# Nanobody substitutions against a response regulator

The target is a response regulator from an Anaerolineae bacterium, or possibly one domain of it.

Target sequence: MRTYIVTDQPQLQSAIQFLLDHQPHFSVVDSIDQKNFILPQIEAAPPELILLDWDMLGQATIELLEMLSLLEEQPKVLVFSLRPEVERVALQAGANVFICKSDSPEKLVKVLRKLIEPEIQP

Starting nanobody, numbered sequentially like the target: DVQLVESGGGLVQPGGSLRLSCAASESISDDDTMAWYRQGPGEQRELVAVIWGSGTPKYADSVKGRFTISRDNAKNMVYLLMSNLRPEDTAVYYCNRPLDGPWGQGTQVTVSS

Here is the predicted structure of the unmutated complex.
Amino acid sequence: MRTYIVTDQPQLQSAIQFLLDHQPHFSVVDSIDQKNFILPQIEAAPPELILLDWDMLGQATIELLEMLSLLEEQPKVLVFSLRPEVERVALQAGANVFICKSDSPEKLVKVLRKLIEPEIQP
Amino acid sequence: DVQLVESGGGLVQPGGSLRLSCAASESISDDDTMAWYRQGPGEQRELVAVIWGSGTPKYADSVKGRFTISRDNAKNMVYLLMSNLRPEDTAVYYCNRPLDGPWGQGTQVTVSS
Repeated sequence: MRTYIVTDQPQLQSAIQFLLDHQPHFSVVDSIDQKNFILPQIEAAPPELILLDWDMLGQATIELLEMLSLLEEQPKVLVFSLRPEVERVALQAGANVFICKSDSPEKLVKVLRKLIEPEIQP
Repeated sequence: DVQLVESGGGLVQPGGSLRLSCAASESISDDDTMAWYRQGPGEQRELVAVIWGSGTPKYADSVKGRFTISRDNAKNMVYLLMSNLRPEDTAVYYCNRPLDGPWGQGTQVTVSS
């Protein structure tokens, strides 16, 4: 699953990168740390998964999720934040899953595996 | 800040057409994604159409086949051609650069029943 990491926190980007490098089925193919590069990069090389830092974009996260909903092949989106109260808003706006930044790395892996349930329920 | 000024709204009968214009106060990067939004009475603002930096357009399901977004980068203009208008298209229409920038005042489109 081709994965983008979108965060302006370099230590968090590195931690997520390291974690995903040790997981099958995920390949981090880009990391975006500036708001104005997000949409151009998504158009140029569409990902299958986006790990999206709400605390980087704030309310603009909702606009990004709405833009992604117009794609023919929509990426799956995991939103993460220090603020657990953001979960409801993120999911209502179209995020597939949410995780709090204070949650354990094992929880992130568990949530990510749910996104890639490769076999099909009819 | 880049300011975006919407124009071209008005009163139109069902089935009619309008062309909305969006003028930027400064140069917009050719790679910038631009979008039209609308907000009906008592409603949340919703995305209507987007044009990516490549020129590729995308539309909300509610307007697909009736609306056309386009851009003229040489003139710093974005357009929304609205056809076969319906009363539910009545709204204030806004042009914006997604993820960035303040909202303008918009342009009112009213489709009389």

All structures and binding outcomes here are computed predictions, with no laboratory measurement behind them.

## CDR2 and its surroundings

The first variant changes W to E at position 52, in the nanobody's CDR2, where the tryptophan lies against target L39, E43, M67 and L71. The substitution is predicted to diminish binding sharply, so the starting design remains the current lead. No reliable bound arrangement emerges. Glutamate probably suffers both from covering little of this hydrophobic surface and from bringing a negative charge near target E43.

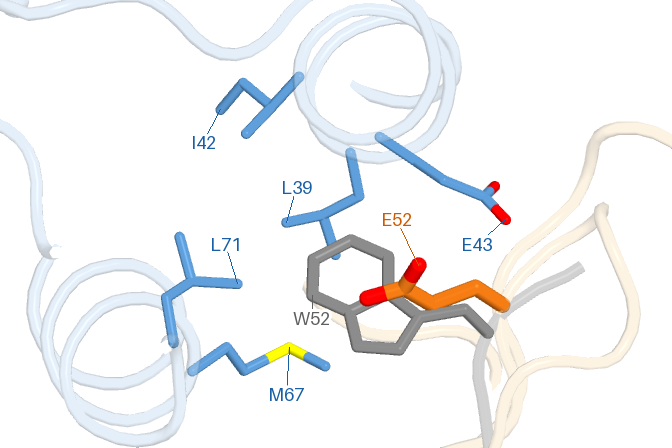
W to E at position 52 beside target L39, I42, E43, M67 and L71, with the old side chain gray, the new one orange and target residues blue. Throughout, dashed lines are the polar contacts of just the one model drawn; the text goes by what most predictions agree on, which may be fewer bonds.

Further along CDR2, Y59 only grazes target L70. Changing Y to H at position 59 leaves predicted binding about the same, and the substitution is not kept. Histidine is just as remote from L70, which suggests that this side chain contributes little to the interface.

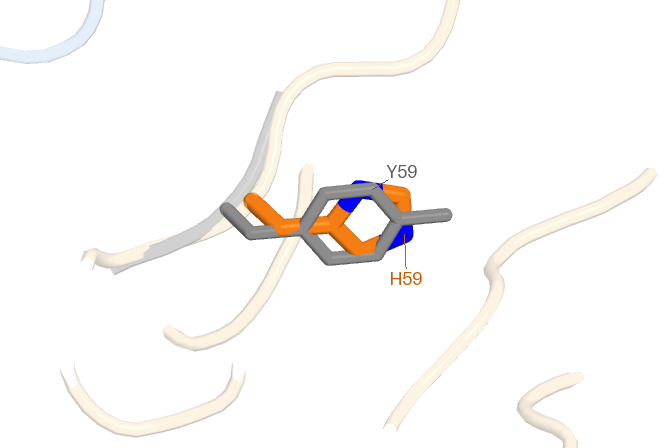
Y to H at position 59, with no target residue near enough to draw.

Another variant takes Y to F at position 59, removing the hydroxyl from the ring that skims target L70. This is predicted to be harmless, and the current lead stands. The contact stays marginal, so the hydroxyl appears to do nothing for binding.

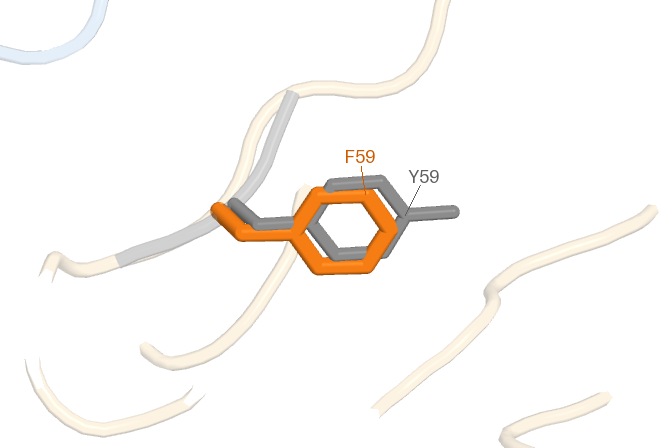
Y to F at position 59, with no target residue within drawing range.

T56, also in CDR2, sits at the fringe of target E43. With T to A at position 56, predicted binding hardly moves, and threonine stays. Alanine makes similarly faint contact, so there was probably little to lose by trimming the side chain.

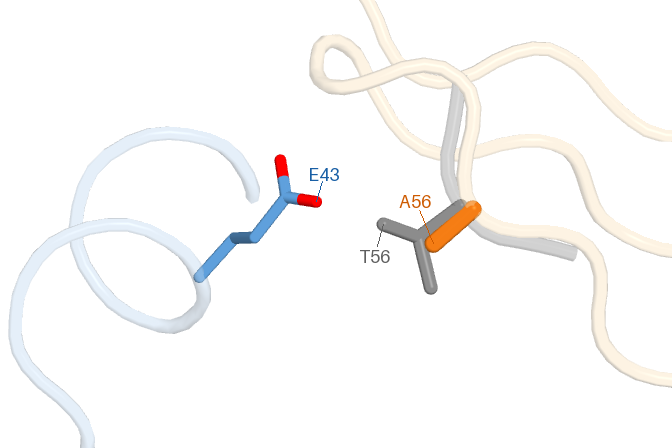
T to A at position 56, near target E43.

## The middle of CDR3 and the CDR2 tryptophan

Next comes L to G at position 99, in CDR3. The leucine nestles among target K35, I38, L39, A60, E63 and L64, while its backbone hydrogen-bonds to K35 and E63. The substitution is predicted to be harmful and is dropped. Glycine keeps the backbone bonds but loses the side-chain packing, and a salt bridge from binder K58 to target E72 also disappears. Backbone bonds alone seem unable to make up for an emptied pocket.

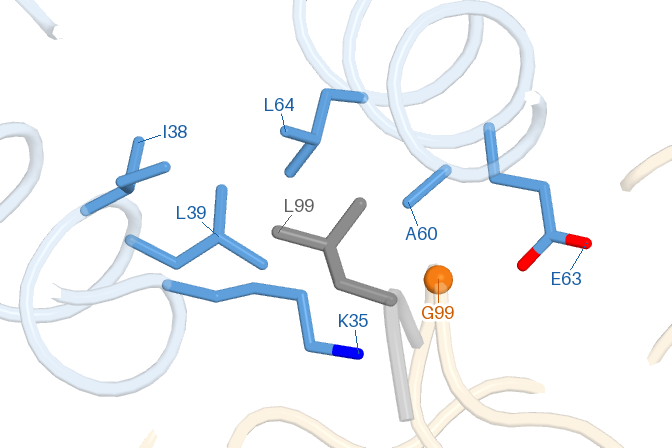
L to G at position 99, among target K35, I38, L39, A60, E63 and L64.

W to K at position 52 replaces the ring covering target L39, E43, M67 and L71 with a flexible, positively charged chain. Predicted binding falls steeply, and tryptophan stays. The variant cannot be placed on the target with confidence. Lysine could in principle pair with E43, but the nonpolar neighbors likely make it too costly to strip water from the charge.

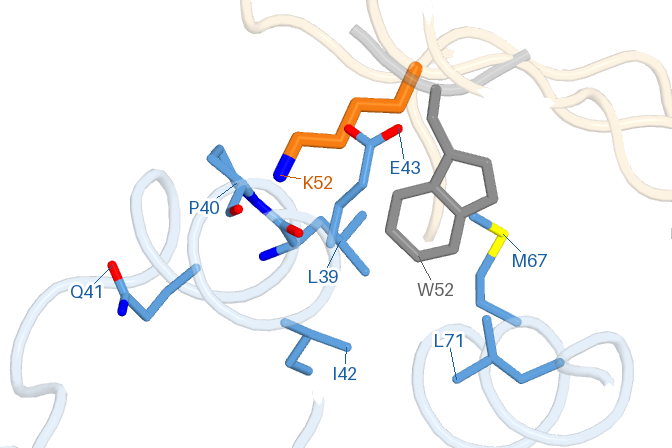
W to K at position 52, overlaid on the earlier design's pose, with target L39, P40, Q41, I42, E43, M67 and L71.

Back in CDR3, L to N at position 99 alters the side chain lodged between the target helices that carry L39 and L64. This variant is predicted to diminish binding severely and is discarded. It yields no dependable pose. Asparagine is close to leucine in size, but its amide needs hydrogen-bond partners. Burying it in a greasy pocket may cost more than leaving the pocket empty, as glycine does.

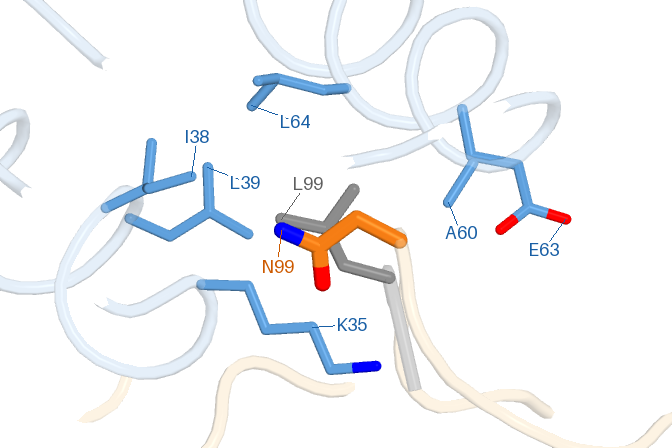
L to N at position 99, surrounded by target K35, I38, L39, A60, E63 and L64.

## CDR1 and CDR2 around target L39

In CDR1, T33 rests against target L39. Substituting T to V at position 33 is predicted to be neutral, so the current lead is unchanged. Valine has nearly the same branched shape and keeps the contact, suggesting that fit matters here more than the hydroxyl does.

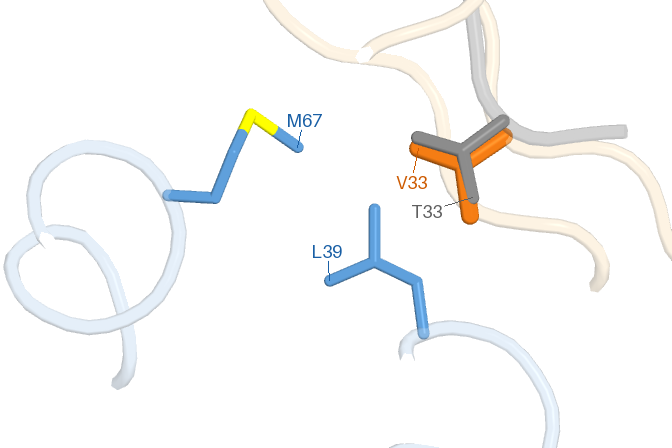
T to V at position 33, next to target L39 and M67.

The next substitution is W to R at position 52, again at the ring that meets target L39, E43, M67 and L71. It is predicted to be very harmful and is not adopted. No convincing complex is found. Arginine has a flat end group, but it is charged and strongly hydrated, which probably suits this patch no better than lysine or glutamate.

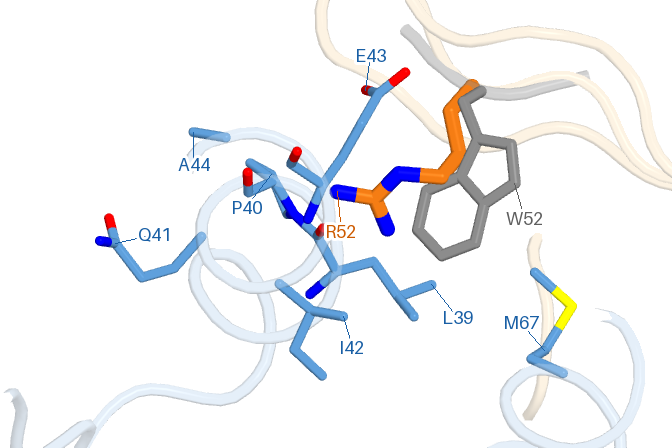
W to R at position 52, superimposed on the earlier design's pose, with target L39, P40, Q41, I42, E43, A44 and M67.

T to K at position 33 lengthens the side chain that touches target L39 and gives it a charge. A large loss of binding is predicted, and threonine remains. The bound position becomes uncertain. Since valine is tolerated, lysine's length, its charge or both are the likely problem.

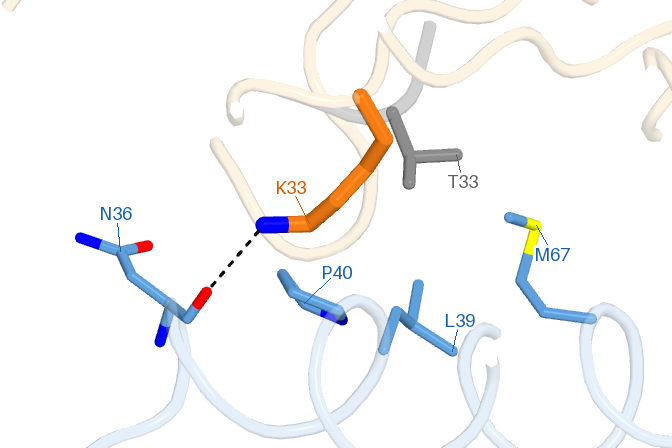
T to K at position 33, with target N36, L39, P40 and M67.

## CDR3 and CDR2 along the K35 to E43 stretch

D100, in CDR3, forms a salt bridge with target K35. Changing D to Y at position 100 is predicted to boost binding, and this variant becomes the current lead. The salt bridge is gone, and tyrosine lies against target N36. An exposed ion pair often contributes little because water competes for both partners, so the new contact, or simply the removal of a negative charge, may outweigh it.

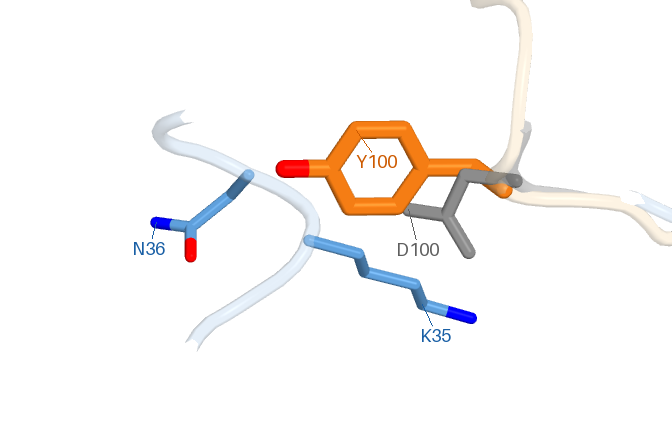
D to Y at position 100, beside target K35 and N36.

On this background, W to F at position 52 puts a smaller ring where tryptophan touches target L39, E43, M67 and L71. Predicted binding is essentially unchanged, and tryptophan is retained. Of those contacts, phenylalanine keeps only E43. The backbones of binder G53 and S54 lose their hydrogen bonds to E43, while binder Y100 gains contact with target K35. An uncharged aromatic ring seems sufficient, though the contacts do not explain why these losses cost so little.

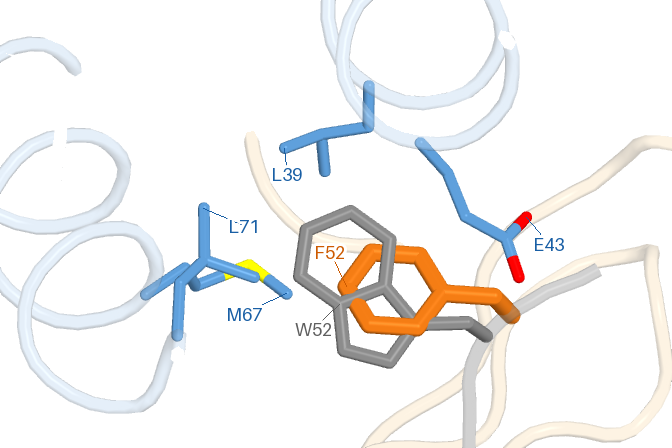
W to F at position 52, with target L39, E43, M67 and L71.

W to R at position 52 is now tested with Y100 present, the tryptophan still meeting target L39, E43, M67 and L71. Once more it is predicted to diminish binding drastically, and the current lead holds. There is again no trustworthy pose, so the gain in CDR3 does not appear to offset a charge here.

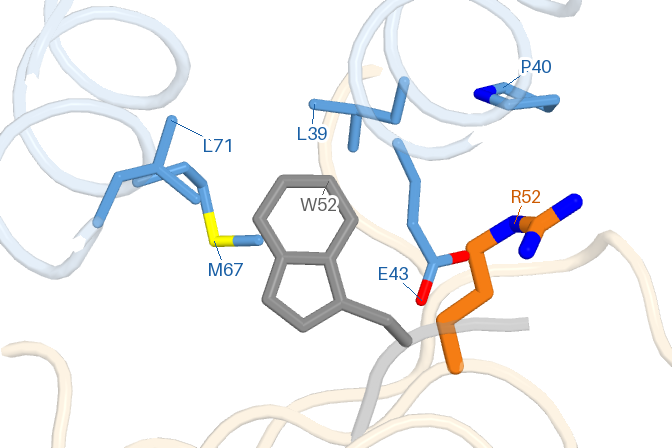
W to R at position 52 in the Y100 background, laid onto the earlier design's pose, with target L39, P40, E43, M67 and L71.

## The surface around target L39 and M67

P98, in CDR3, contacts target M67. The substitution P to L at position 98 is predicted to be helpful and joins Y100 in the current lead. Leucine reaches target L39 as well as M67, plausibly filling the hydrophobic space between the helices.

The surrounding contacts shift too. Binder D31 meets target P40, and binder Y100 touches target K35 and hydrogen-bonds to the backbone of N36. Meanwhile binder W52 leaves target L71, and the backbones of binder G53 and S54 release target E43. Part of the benefit may come from this resettling.

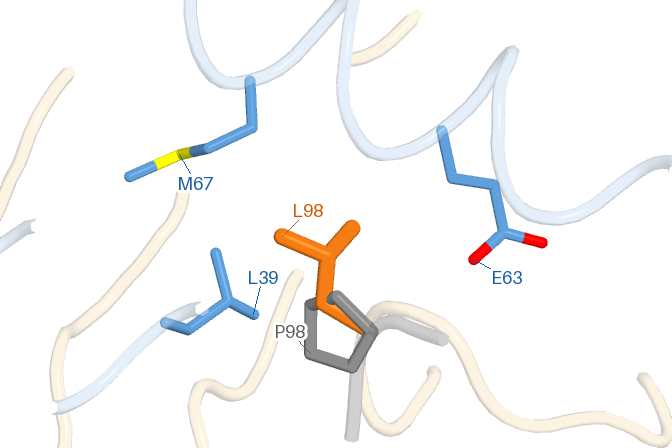
P to L at position 98, near target L39, E63 and M67.

Binder W52 now lies against target L39, I42, E43 and M67. With W to S at position 52, the prediction is for diminished binding, so the substitution is left behind. Serine hydrogen-bonds to target E43, as does binder T56, but the ring's packing is lost. A small neutral residue seems less disruptive than a charged one, yet the new bonds apparently cannot replace an aromatic surface.

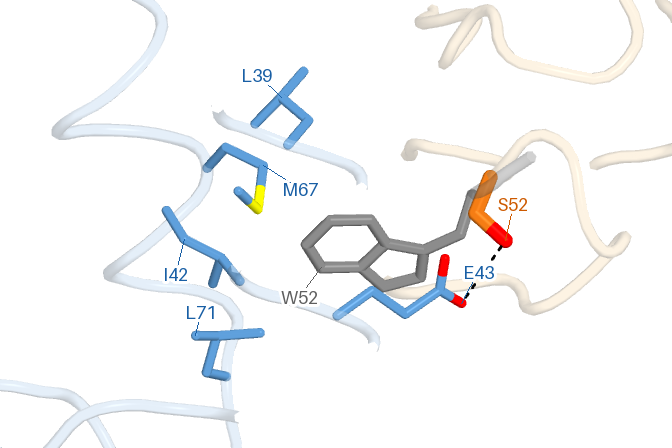
W to S at position 52, facing target L39, I42, E43, M67 and L71.

## CDR3 between target K35 and E63

Y to K at position 100 replaces the ring that touches target K35 and hydrogen-bonds to the backbone of N36. This is predicted to be harmless but no improvement, so tyrosine stays. Lysine rests against N36, and binder L47 loses contact with target M67. The earlier gain therefore seems not to require a ring. Both tyrosine and lysine reach N36 and lack aspartate's negative charge, and these variants cannot tell which matters more.

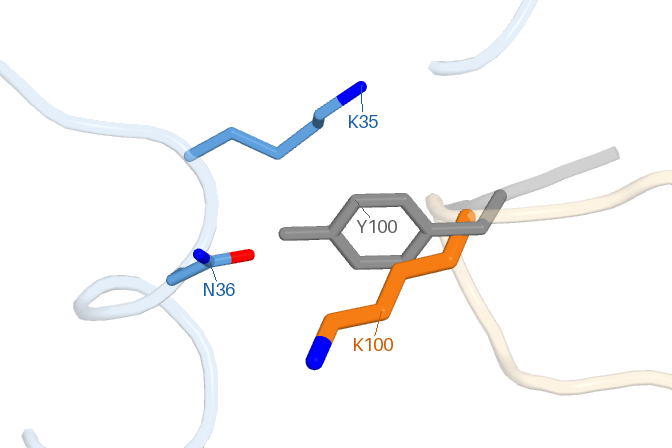
Y to K at position 100, alongside target K35 and N36.

Binder L98 sits against target L39 and M67. Enlarging it, L to F at position 98, is predicted to diminish binding greatly, and leucine is kept. Phenylalanine touches target E63 and L64 as well, and binder Y37 gains a hydrogen bond to E63. However, binder V50 and K58 lose target L70, and binder L99 loses target L39. The rigid ring probably overfills a space that suits leucine, displacing its neighbors. Extra contacts at one residue can come at the expense of the overall fit.

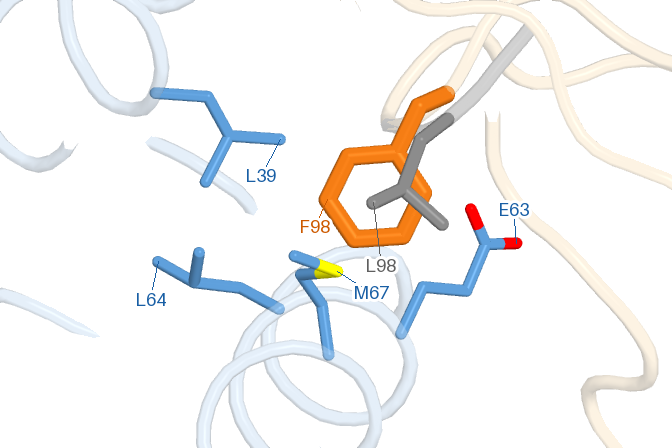
L to F at position 98, among target L39, E63, L64 and M67.

N96, at the base of CDR3, hardly reaches target E63. N to H at position 96 is predicted to boost binding and is carried into the current lead. Histidine both lies against E63 and hydrogen-bonds to it, while binder L99 gives up its packing with that residue but keeps its backbone bond. The slightly longer reach of the ring likely lets it engage the carboxylate.

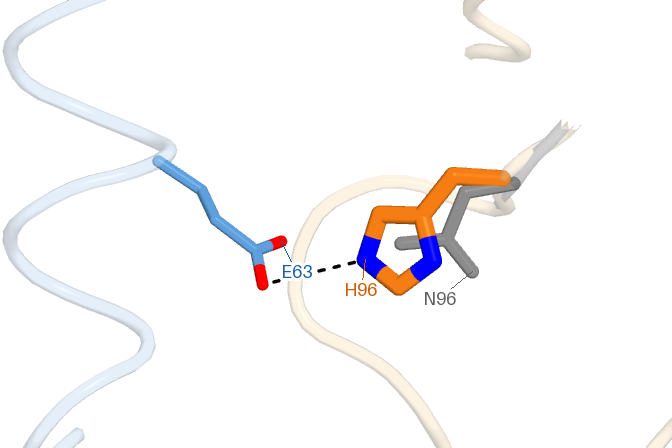
N to H at position 96, next to target E63.

## The assembled interface

The best design combines D to Y at position 100, P to L at position 98 and N to H at position 96, all in CDR3. It is predicted to bind far better than the starting nanobody, and its interface is modelled with confidence.

Final sequence: DVQLVESGGGLVQPGGSLRLSCAASESISDDDTMAWYRQGPGEQRELVAVIWGSGTPKYADSVKGRFTISRDNAKNMVYLLMSNLRPEDTAVYYCHRLLYGPWGQGTQVTVSS

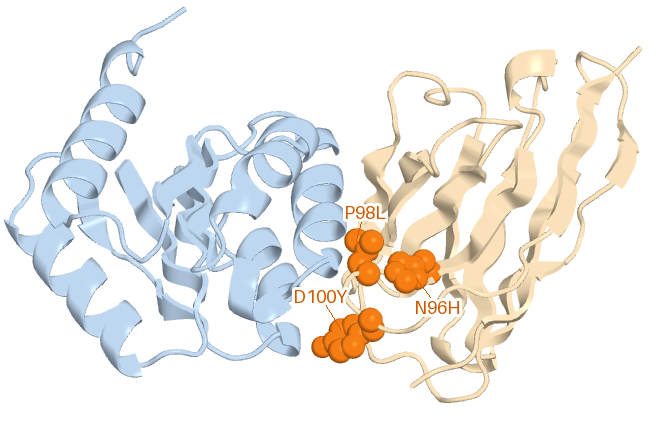
The whole final complex, with the target pale blue, the binder pale orange and the side chains that differ from the start as orange spheres.

## What the predictions favor

The predictions favor hydrophobic side chains of the right size on the helical surface around target L39 and M67. Binder position 99 does best with leucine, which fills the pocket by target I38, L39, A60 and L64 while its backbone bonds to K35 and E63. Position 98 also favors leucine, over both proline and the bulkier phenylalanine. Position 52 calls for an aromatic ring, W or F, and position 33 for a compact residue such as T or V. Binder L47, V50 and K58 extend the interface toward target L70, though they are not varied here.

Polar contacts fit around this core. Histidine at binder position 96 engages target E63, and binder S54 bonds to target E43. At position 100, Y or K reaching target N36 is favored over aspartate, despite its salt bridge. The peripheral binder positions 56 and 59 are indifferent to the substitutions tried.

The predictions argue against a charge of either sign at binder position 52, lysine at 33, a polar amide at 99, an oversized ring at 98, and shrinking the large side chains at 52 or 99 to serine or glycine.